Researcher: The target is a Tat pathway signal protein, with this sequence: MATRREVIKAAAAGLAGLGILGASTQTQAEEKAVAETNDKMIWGYLIHLGYNMWGDWDNPKIKLENWPARPYLRCDEKLWDDLMPVMQEAGINLVVIDLGEGVQYQTHPELAVKGSWSREHLKEKLGQMRKLGIEPIPKLNFSTGHDIWLGDYSRRVSTEPYYKVCADLIGEVCDLFDHPRFFHIGMDEETQEHQESYEYCVIRQHGLWWKDLLFLVGEVEKNKSRAWMWSDHVWRHHDEFFEKMPHSVLQANWYYGEPFNEDINYVKAYLDLEEKGYDQIPAGSNWSSPKNFKNMVEYLAKKIDPKHLKGFLQTVWHPTLEGFRDKHLAAISQVGEARKEFSKG

The starting design is a 94-residue minibinder: MDLDALERVFSDDTIASLAELKKRYREVHKEFFKNEGDPEIQELLKKVAVNLYDLIVVLEKADEESPEEVLEKIRTIQKSGRKNLRKLRRKLRR

Predicted starting complex, target first:
Amino acid sequence: MATRREVIKAAAAGLAGLGILGASTQTQAEEKAVAETNDKMIWGYLIHLGYNMWGDWDNPKIKLENWPARPYLRCDEKLWDDLMPVMQEAGINLVVIDLGEGVQYQTHPELAVKGSWSREHLKEKLGQMRKLGIEPIPKLNFSTGHDIWLGDYSRRVSTEPYYKVCADLIGEVCDLFDHPRFFHIGMDEETQEHQESYEYCVIRQHGLWWKDLLFLVGEVEKNKSRAWMWSDHVWRHHDEFFEKMPHSVLQANWYYGEPFNEDINYVKAYLDLEEKGYDQIPAGSNWSSPKNFKNMVEYLAKKIDPKHLKGFLQTVWHPTLEGFRDKHLAAISQVGEARKEFSKG
Amino acid sequence: MDLDALERVFSDDTIASLAELKKRYREVHKEFFKNEGDPEIQELLKKVAVNLYDLIVVLEKADEESPEEVLEKIRTIQKSGRKNLRKLRRKLRR
Repeated sequence: MATRREVIKAAAAGLAGLGILGASTQTQAEEKAVAETNDKMIWGYLIHLGYNMWGDWDNPKIKLENWPARPYLRCDEKLWDDLMPVMQEAGINLVVIDLGEGVQYQTHPELAVKGSWSREHLKEKLGQMRKLGIEPIPKLNFSTGHDIWLGDYSRRVSTEPYYKVCADLIGEVCDLFDHPRFFHIGMDEETQEHQESYEYCVIRQHGLWWKDLLFLVGEVEKNKSRAWMWSDHVWRHHDEFFEKMPHSVLQANWYYGEPFNEDINYVKAYLDLEEKGYDQIPAGSNWSSPKNFKNMVEYLAKKIDPKHLKGFLQTVWHPTLEGFRDKHLAAISQVGEARKEFSKG
Repeated sequence: MDLDALERVFSDDTIASLAELKKRYREVHKEFFKNEGDPEIQELLKKVAVNLYDLIVVLEKADEESPEEVLEKIRTIQKSGRKNLRKLRRKLRR
């Protein structure tokens, strides 16, 4: 099976070889090949199909209007469909789909809720995205405290039934997405402070966290995909992270504030990941500031080696519901504006 | 963490309430942070937490099964819990 890089090289060589007998024809093929190479940067957007992450979390310090789990799907299909051409126009070429309870999984039908998409319906939507030039990427959120979509399995983390469910789902989703280039596994916010805010939560720390991470990465790689994760474990476990994190794992460090400088620990993490040679798709969001994504792209384009910087990921963290249409449209527009500025440099 | 309360929960002559089970579950998980440098103790704490969660699930779904099936499940889980708790007590004394 040819890699994406091999296909690109063959296409460029084909363009250069097809009908090219003179200098002017070669110059036009070279200019097109350069333009295609420049447009290979990933401009990503994360969208929720399932939104059940925090079902029994109650933190009195944070008001969480949409976080409790629901026994029905929170995805307005009209909004989903409306967003695709808007993403295409903005130059978004990759979408991370947070699946959760949103699919009627064949291996684990007990995870579905009322209105979850059939496998066939999901495949139709993936095909529609591909026709628009948008690469669909699955996400299964395995972070404890964000995994209520796993039902009872979220209370049995790090047990044999849990590992079986994870393996079954990763295998099934890889097949559904036709062995995607990337597979996002989540793995964010497993800190002591966050976990203590739950009424009950399964806690994994230190060696157990690494055992489970490496298990999940292994299952993704066994299915011929590349694991992708939130990198925030590095914020408090710097030396251990760089000792143990496989370089095969694509990193999504994230920071949603406005200022970008090395004195901000979360921003420095992007630079530490570059220094240690990790491939990155940095993540931003319009969650805290409408300027975050633009500022992130501007700052990191200058700081991360192009061979490691695979793209940028925008997030919005609101469900795909009509009441949040304007939040989604704004987040997409912010990607489009940042992409236009990036192309000027 | 109340080891004597856990021993009573796993005793085959008692059936703890949901409230008691949830309280013990939360206490066992919080004990995990007090032992972050000891992976053997952390593994045993995880097993005890799973035993408690299994009891919670059986009680929450009790009206879906006969009383005899519910009791058999409880006794099986309690037996596993006693085994894990004994190992945990031994490790905590070292």

How does it sit on the target?

Modeller: The prediction cannot place it with any confidence. All structures and outcomes here are computational estimates, and none has been measured.

Researcher: The first trial changes the binder's H to N at position 29. What happens?

Modeller: It is superior by the score and becomes the current lead. The binder now has a defined placement, with N29, in its second helix, resting against target I203. Asparagine is smaller than histidine and may let that helix settle closer, though there are no reliable earlier contacts for comparison.

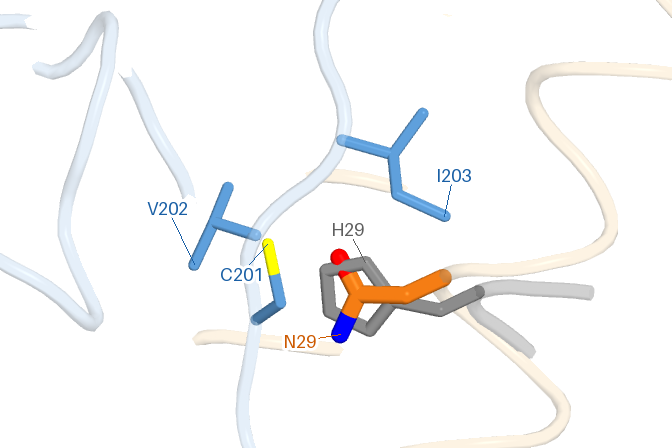
H to N at binder position 29, with the old side chain gray, the new one orange, and target C201, V202 and I203 blue. Here and below, any dashes link polar atoms that lie close in one sampled model; the discussion ignores those that don't recur across predictions.

Researcher: What about F to Y at position 33, E to R at 36 and K to L at 46?

Modeller: Together they are superior by the score, and all are kept. In helix 2, Y33 retains phenylalanine's contacts with target Q192 and Q205 but gives up T191 and I203. Loop residue R36 lies against target H206, as the glutamate did. In helix 3, L46 keeps the lysine's contact with target S158 and adds T159. Binder Q42 also gains a hydrogen bond to the backbone of target Q205. Leucine may be easier to bury than a charged lysine, but no single mutation can take the credit.

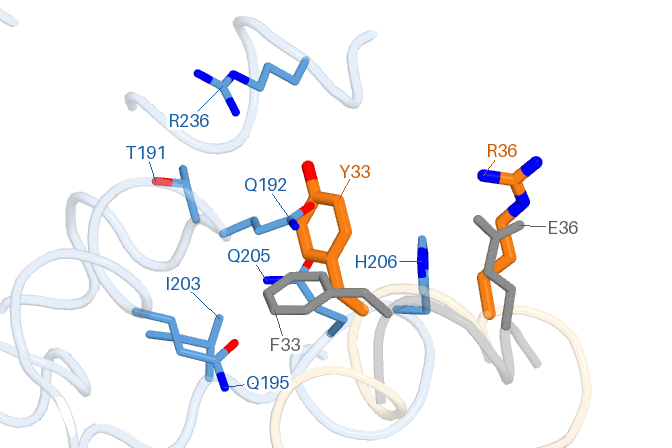
F to Y at position 33 and E to R at 36, with target Q192, I203, Q205 and H206.

Researcher: And Y to Q at position 33 with R to N at 36?

Modeller: The result is about level, so the current lead stays. Q33 trades the ring's packing on target Q192 and Q205 for packing and a hydrogen bond with Q195, while N36 still meets target H206. Elsewhere, binder E43 gains a salt bridge to target K211, and binder Y53 loses contact with target R156. The gains and losses may roughly cancel.

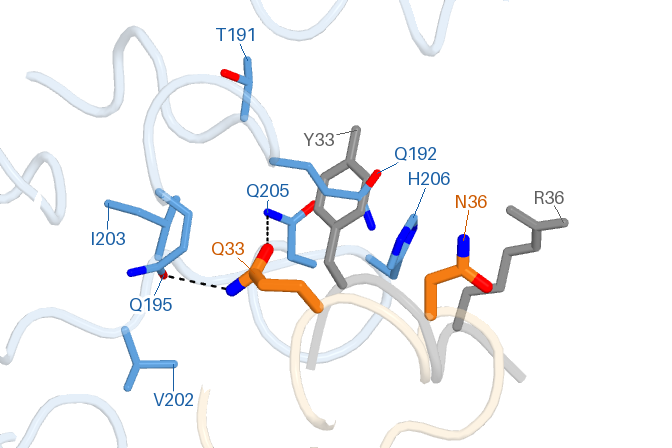
Y to Q at position 33 and R to N at 36, with target Q192, Q195, Q205 and H206.

Researcher: How do K to T at position 22, F to W at 32 and Q to T at 42 fare?

Modeller: That combination is inferior by the score and is dropped. In helix 2, T22 preserves the hydrogen bond and packing with target Y200 and adds E199, while W32 reaches beyond target I203 to R204 and L208. In helix 3, the shorter T42 loses the bond to the backbone of target Q205 and finds no lasting partner. That loss or tryptophan's bulk could be responsible. Touching more residues does not guarantee a better design.

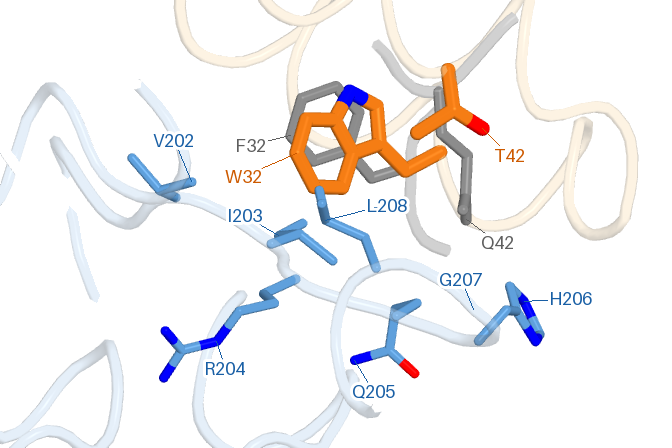
F to W at position 32 and Q to T at 42, with target I203, R204, Q205 and L208.

Researcher: What does Y to F at position 53 do alone?

Modeller: It makes the design inferior by the score. Y53, in helix 3, hydrogen-bonds to target D152 and lies against D152, R155 and R156. Phenylalanine keeps both arginine contacts and adds target Y200, but without the hydroxyl it lets go of D152. This suggests that a donor facing the aspartate matters, although binder Q42 also loses its hydrogen bond and binder Y25 gains one.

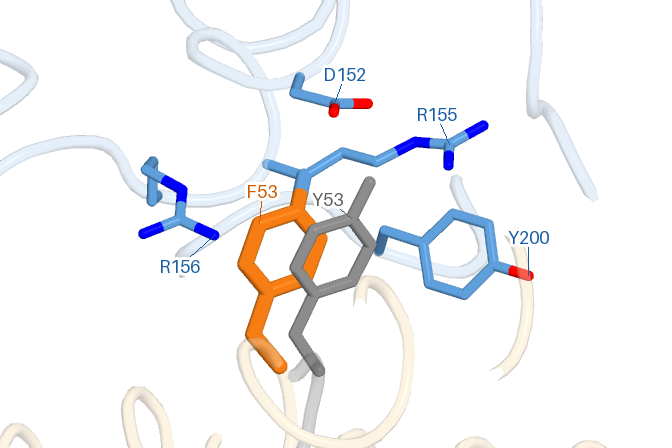
Y to F at position 53, with target D152, R155, R156 and Y200.

Researcher: And Y to D at position 53?

Modeller: By the score it is inferior, so tyrosine stays. D53 forms salt bridges with target R155 and R156 but loses D152. Pairing those charges apparently cannot replace a large ring carrying a donor, and the new carboxylate may also repel target D152.

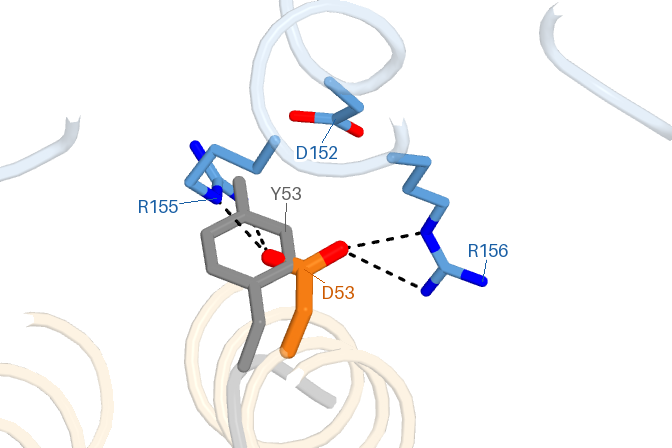
Y to D at position 53, with target D152, R155 and R156.

Researcher: What comes of R to H at position 26 with D to S at 54?

Modeller: The pair is inferior by the score and is set aside. R26, in helix 2, only grazes target Q195 and E199, and histidine grazes just E199. In helix 3, S54 offers target R156 a hydrogen bond where aspartate made a salt bridge. Binder Q42 loses its bond too, and L46 leaves target T159. The missing charge pair is a plausible cause, but the trial does not isolate it.

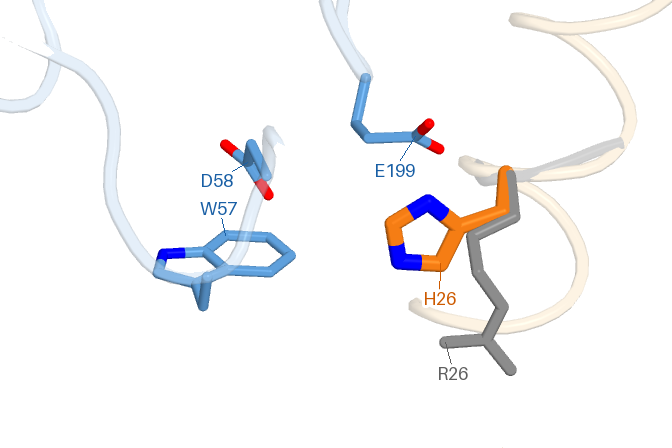
R to H at position 26, with the old binder laid onto the new pose, beside target W57, D58 and E199.

Researcher: How about N to E at position 29 with Q to I at 42?

Modeller: This one is far inferior by the score and is discarded. In the current lead, N29 sits against target V202 and Q42 bonds to the backbone of target Q205. After the mutations, the binder can no longer be reliably placed. Glutamate may push a charge against a nonpolar patch, and isoleucine's side chain cannot hydrogen-bond, but neither explanation can be checked against new contacts.

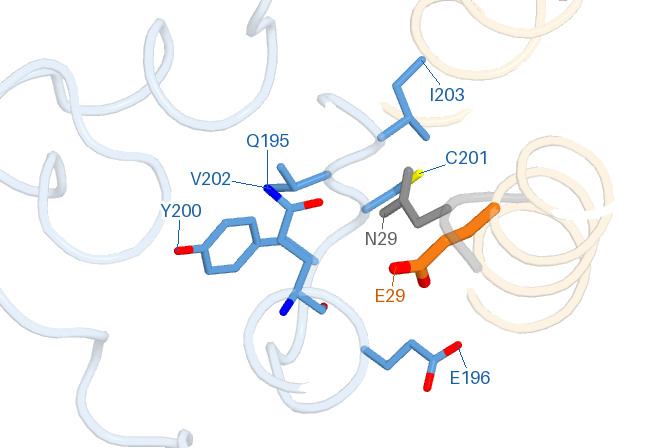
N to E at position 29, with target Q195, E196, Y200, V202 and I203.

Researcher: What about Y to L at position 33?

Modeller: It roughly ties with the current lead, which is retained. Leucine keeps target Q192 and exchanges Q205 for I203, so an aromatic ring seems optional here. Binder Q42 loses its hydrogen bond without an overall penalty, which cautions against blaming earlier outcomes on that bond alone.

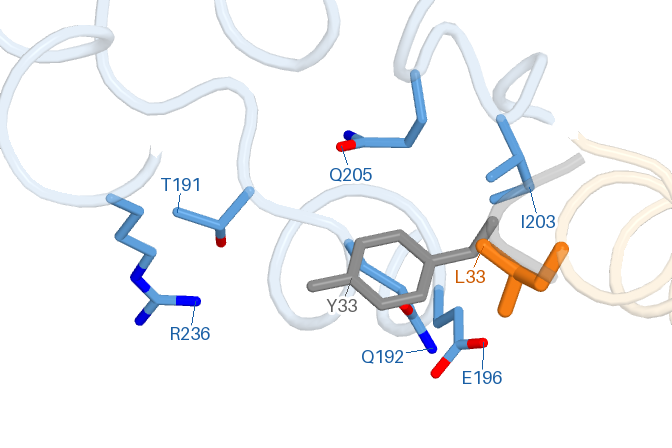
Y to L at position 33, with target Q192, I203 and Q205.

Researcher: And K to F at position 22 with Y to W at 53?

Modeller: The design is superior by the score, and both mutations carry forward. F22 lies against target Y200 without lysine's hydrogen bond. W53 keeps the bond to target D152, as its ring NH can donate in place of a hydroxyl, while its packing narrows to R155. That fits the idea of an aromatic donor at 53. However, the whole binder shifts: R36 gains target Q205, Q42 loses its bond and L46 leaves target T159. Either mutation could drive the improvement.

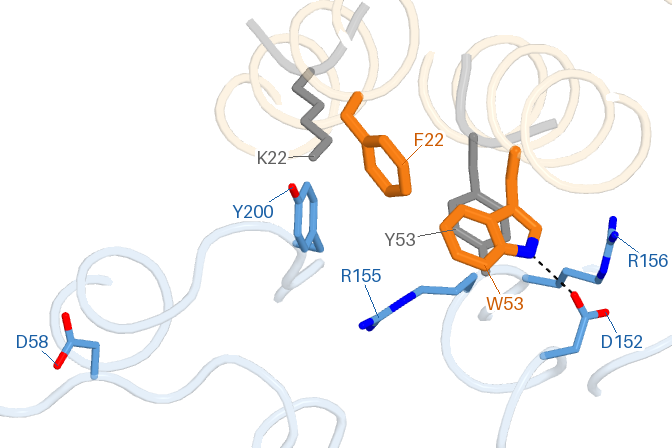
Y to W at position 53 and K to F at 22, with target D152, R155, R156 and Y200.

Researcher: What follows from T to S at position 14, G to K at 37 and E to L at 65?

Modeller: These loop mutations prove superior by the score and join the current lead. Positions 14 and 65 have no persistent target contact before or after. K37 reaches target H206, where glycine had no side chain to offer, and binder N29 picks up contact with target V202. Lysine is the most visible candidate, though the others may contribute indirectly.

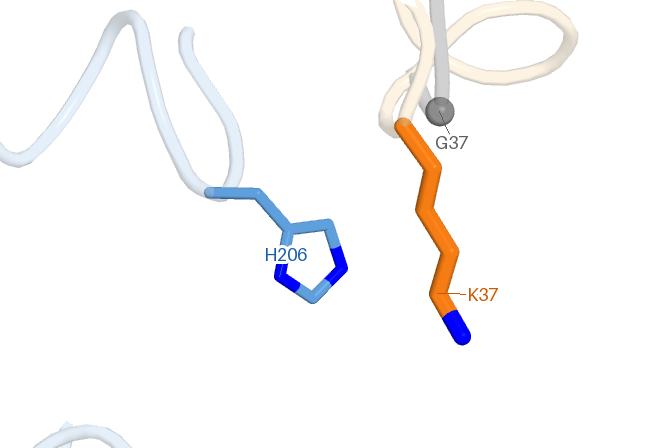
G to K at position 37, with target H206.

Researcher: How do F to I at position 32, K to E at 37 and V to Y at 57 compare?

Modeller: They are inferior by the score and are not kept. F32 rests on target V202, whereas isoleucine only brushes V202, I203 and L208. E37 loses target H206. In helix 3, Y57 meets target D152 more fully than valine did, but binder R26 comes away from target Y200. The looser fit along that target loop probably outweighs the gains.

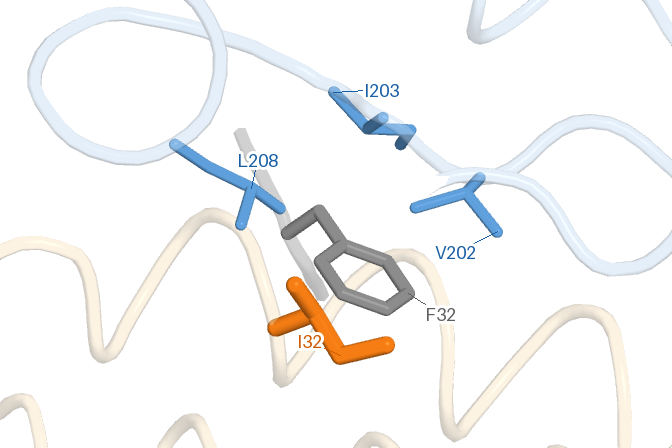
F to I at position 32, with target V202, I203 and L208.

Researcher: What does A to S at position 49 do?

Modeller: Serine is superior by the score and is adopted. Neither residue, in helix 3, touches the target consistently, so direct contacts do not explain the result. Elsewhere, binder K30 gains a hydrogen bond to the backbone of target Q195, while binder Y25 loses one to the backbone of target R155, perhaps reflecting a small adjustment of the helices.

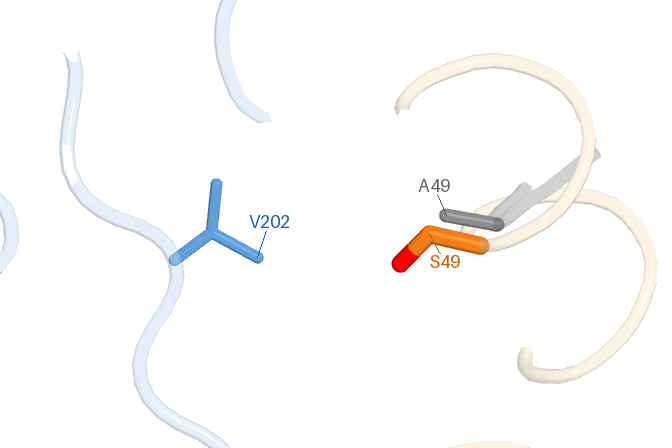
A to S at position 49, with target V202.

Researcher: And R to Y at position 26?

Modeller: By the score it is far inferior, so arginine stays. In the current lead, R26 lies along target E199 and Y200 and forms a salt bridge with E199. Tyrosine keeps only the packing on E199. Binder F22 also loses target Y200, and binder N29 loses both V202 and its bond to the Y200 backbone. The arginine seems to hold this part of the interface in place.

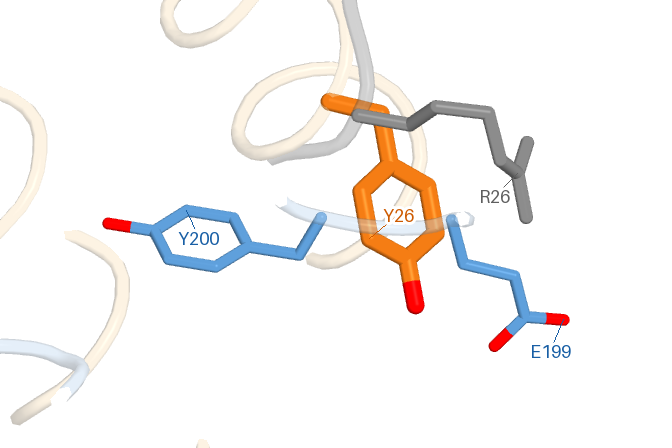
R to Y at position 26, with target E199 and Y200.

Researcher: Which design is best overall?

Modeller: The current lead, with S49, is far superior to the start by the score and has a confidently predicted interface. Its sequence is: MDLDALERVFSDDSIASLAELFKRYREVNKEFYKNRKDPEIQELLLKVSVNLWDLIVVLEKADELSPEEVLEKIRTIQKSGRKNLRKLRRKLRR

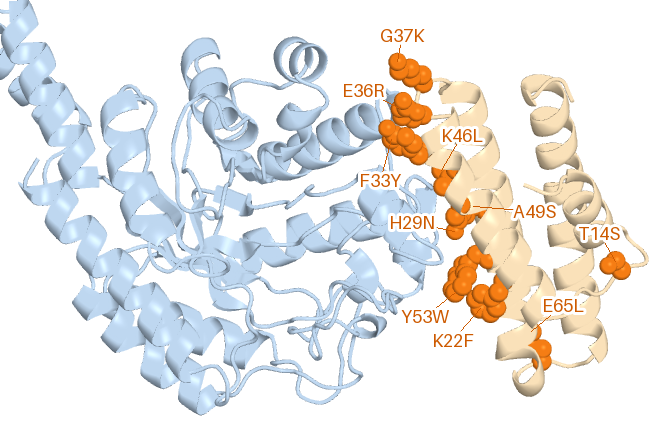
The whole final complex, with the target pale blue, the binder pale orange and side chains that differ from the start as orange spheres.

Researcher: What does this target want from a binder?

Modeller: The predictions favor a helix laid along the target loop from Y198 to H206. On the binder, that means a positive R26 facing target E199, aromatic F22 and Y25 against Y200, a small neutral N29 bonding to the Y200 backbone, and F32 covering V202. Binder K30 bonds to the target backbone at Q195 and Y198, while long side chains at binder positions 36 and 37 reach target H206. Position 33 is more tolerant.

On helix 3, they favor an aromatic donor at 53 for target D152 and an acid at 54 for target R156, with Q42 against target L208, L46 against target S158, and serine at 49. They disfavor removing the donor at 53 or replacing the arginine at 26 with tyrosine. Glutamate at 29 or 37, serine at 54 and replacements for F32 or Q42 also look risky, though that evidence comes only from combined mutations.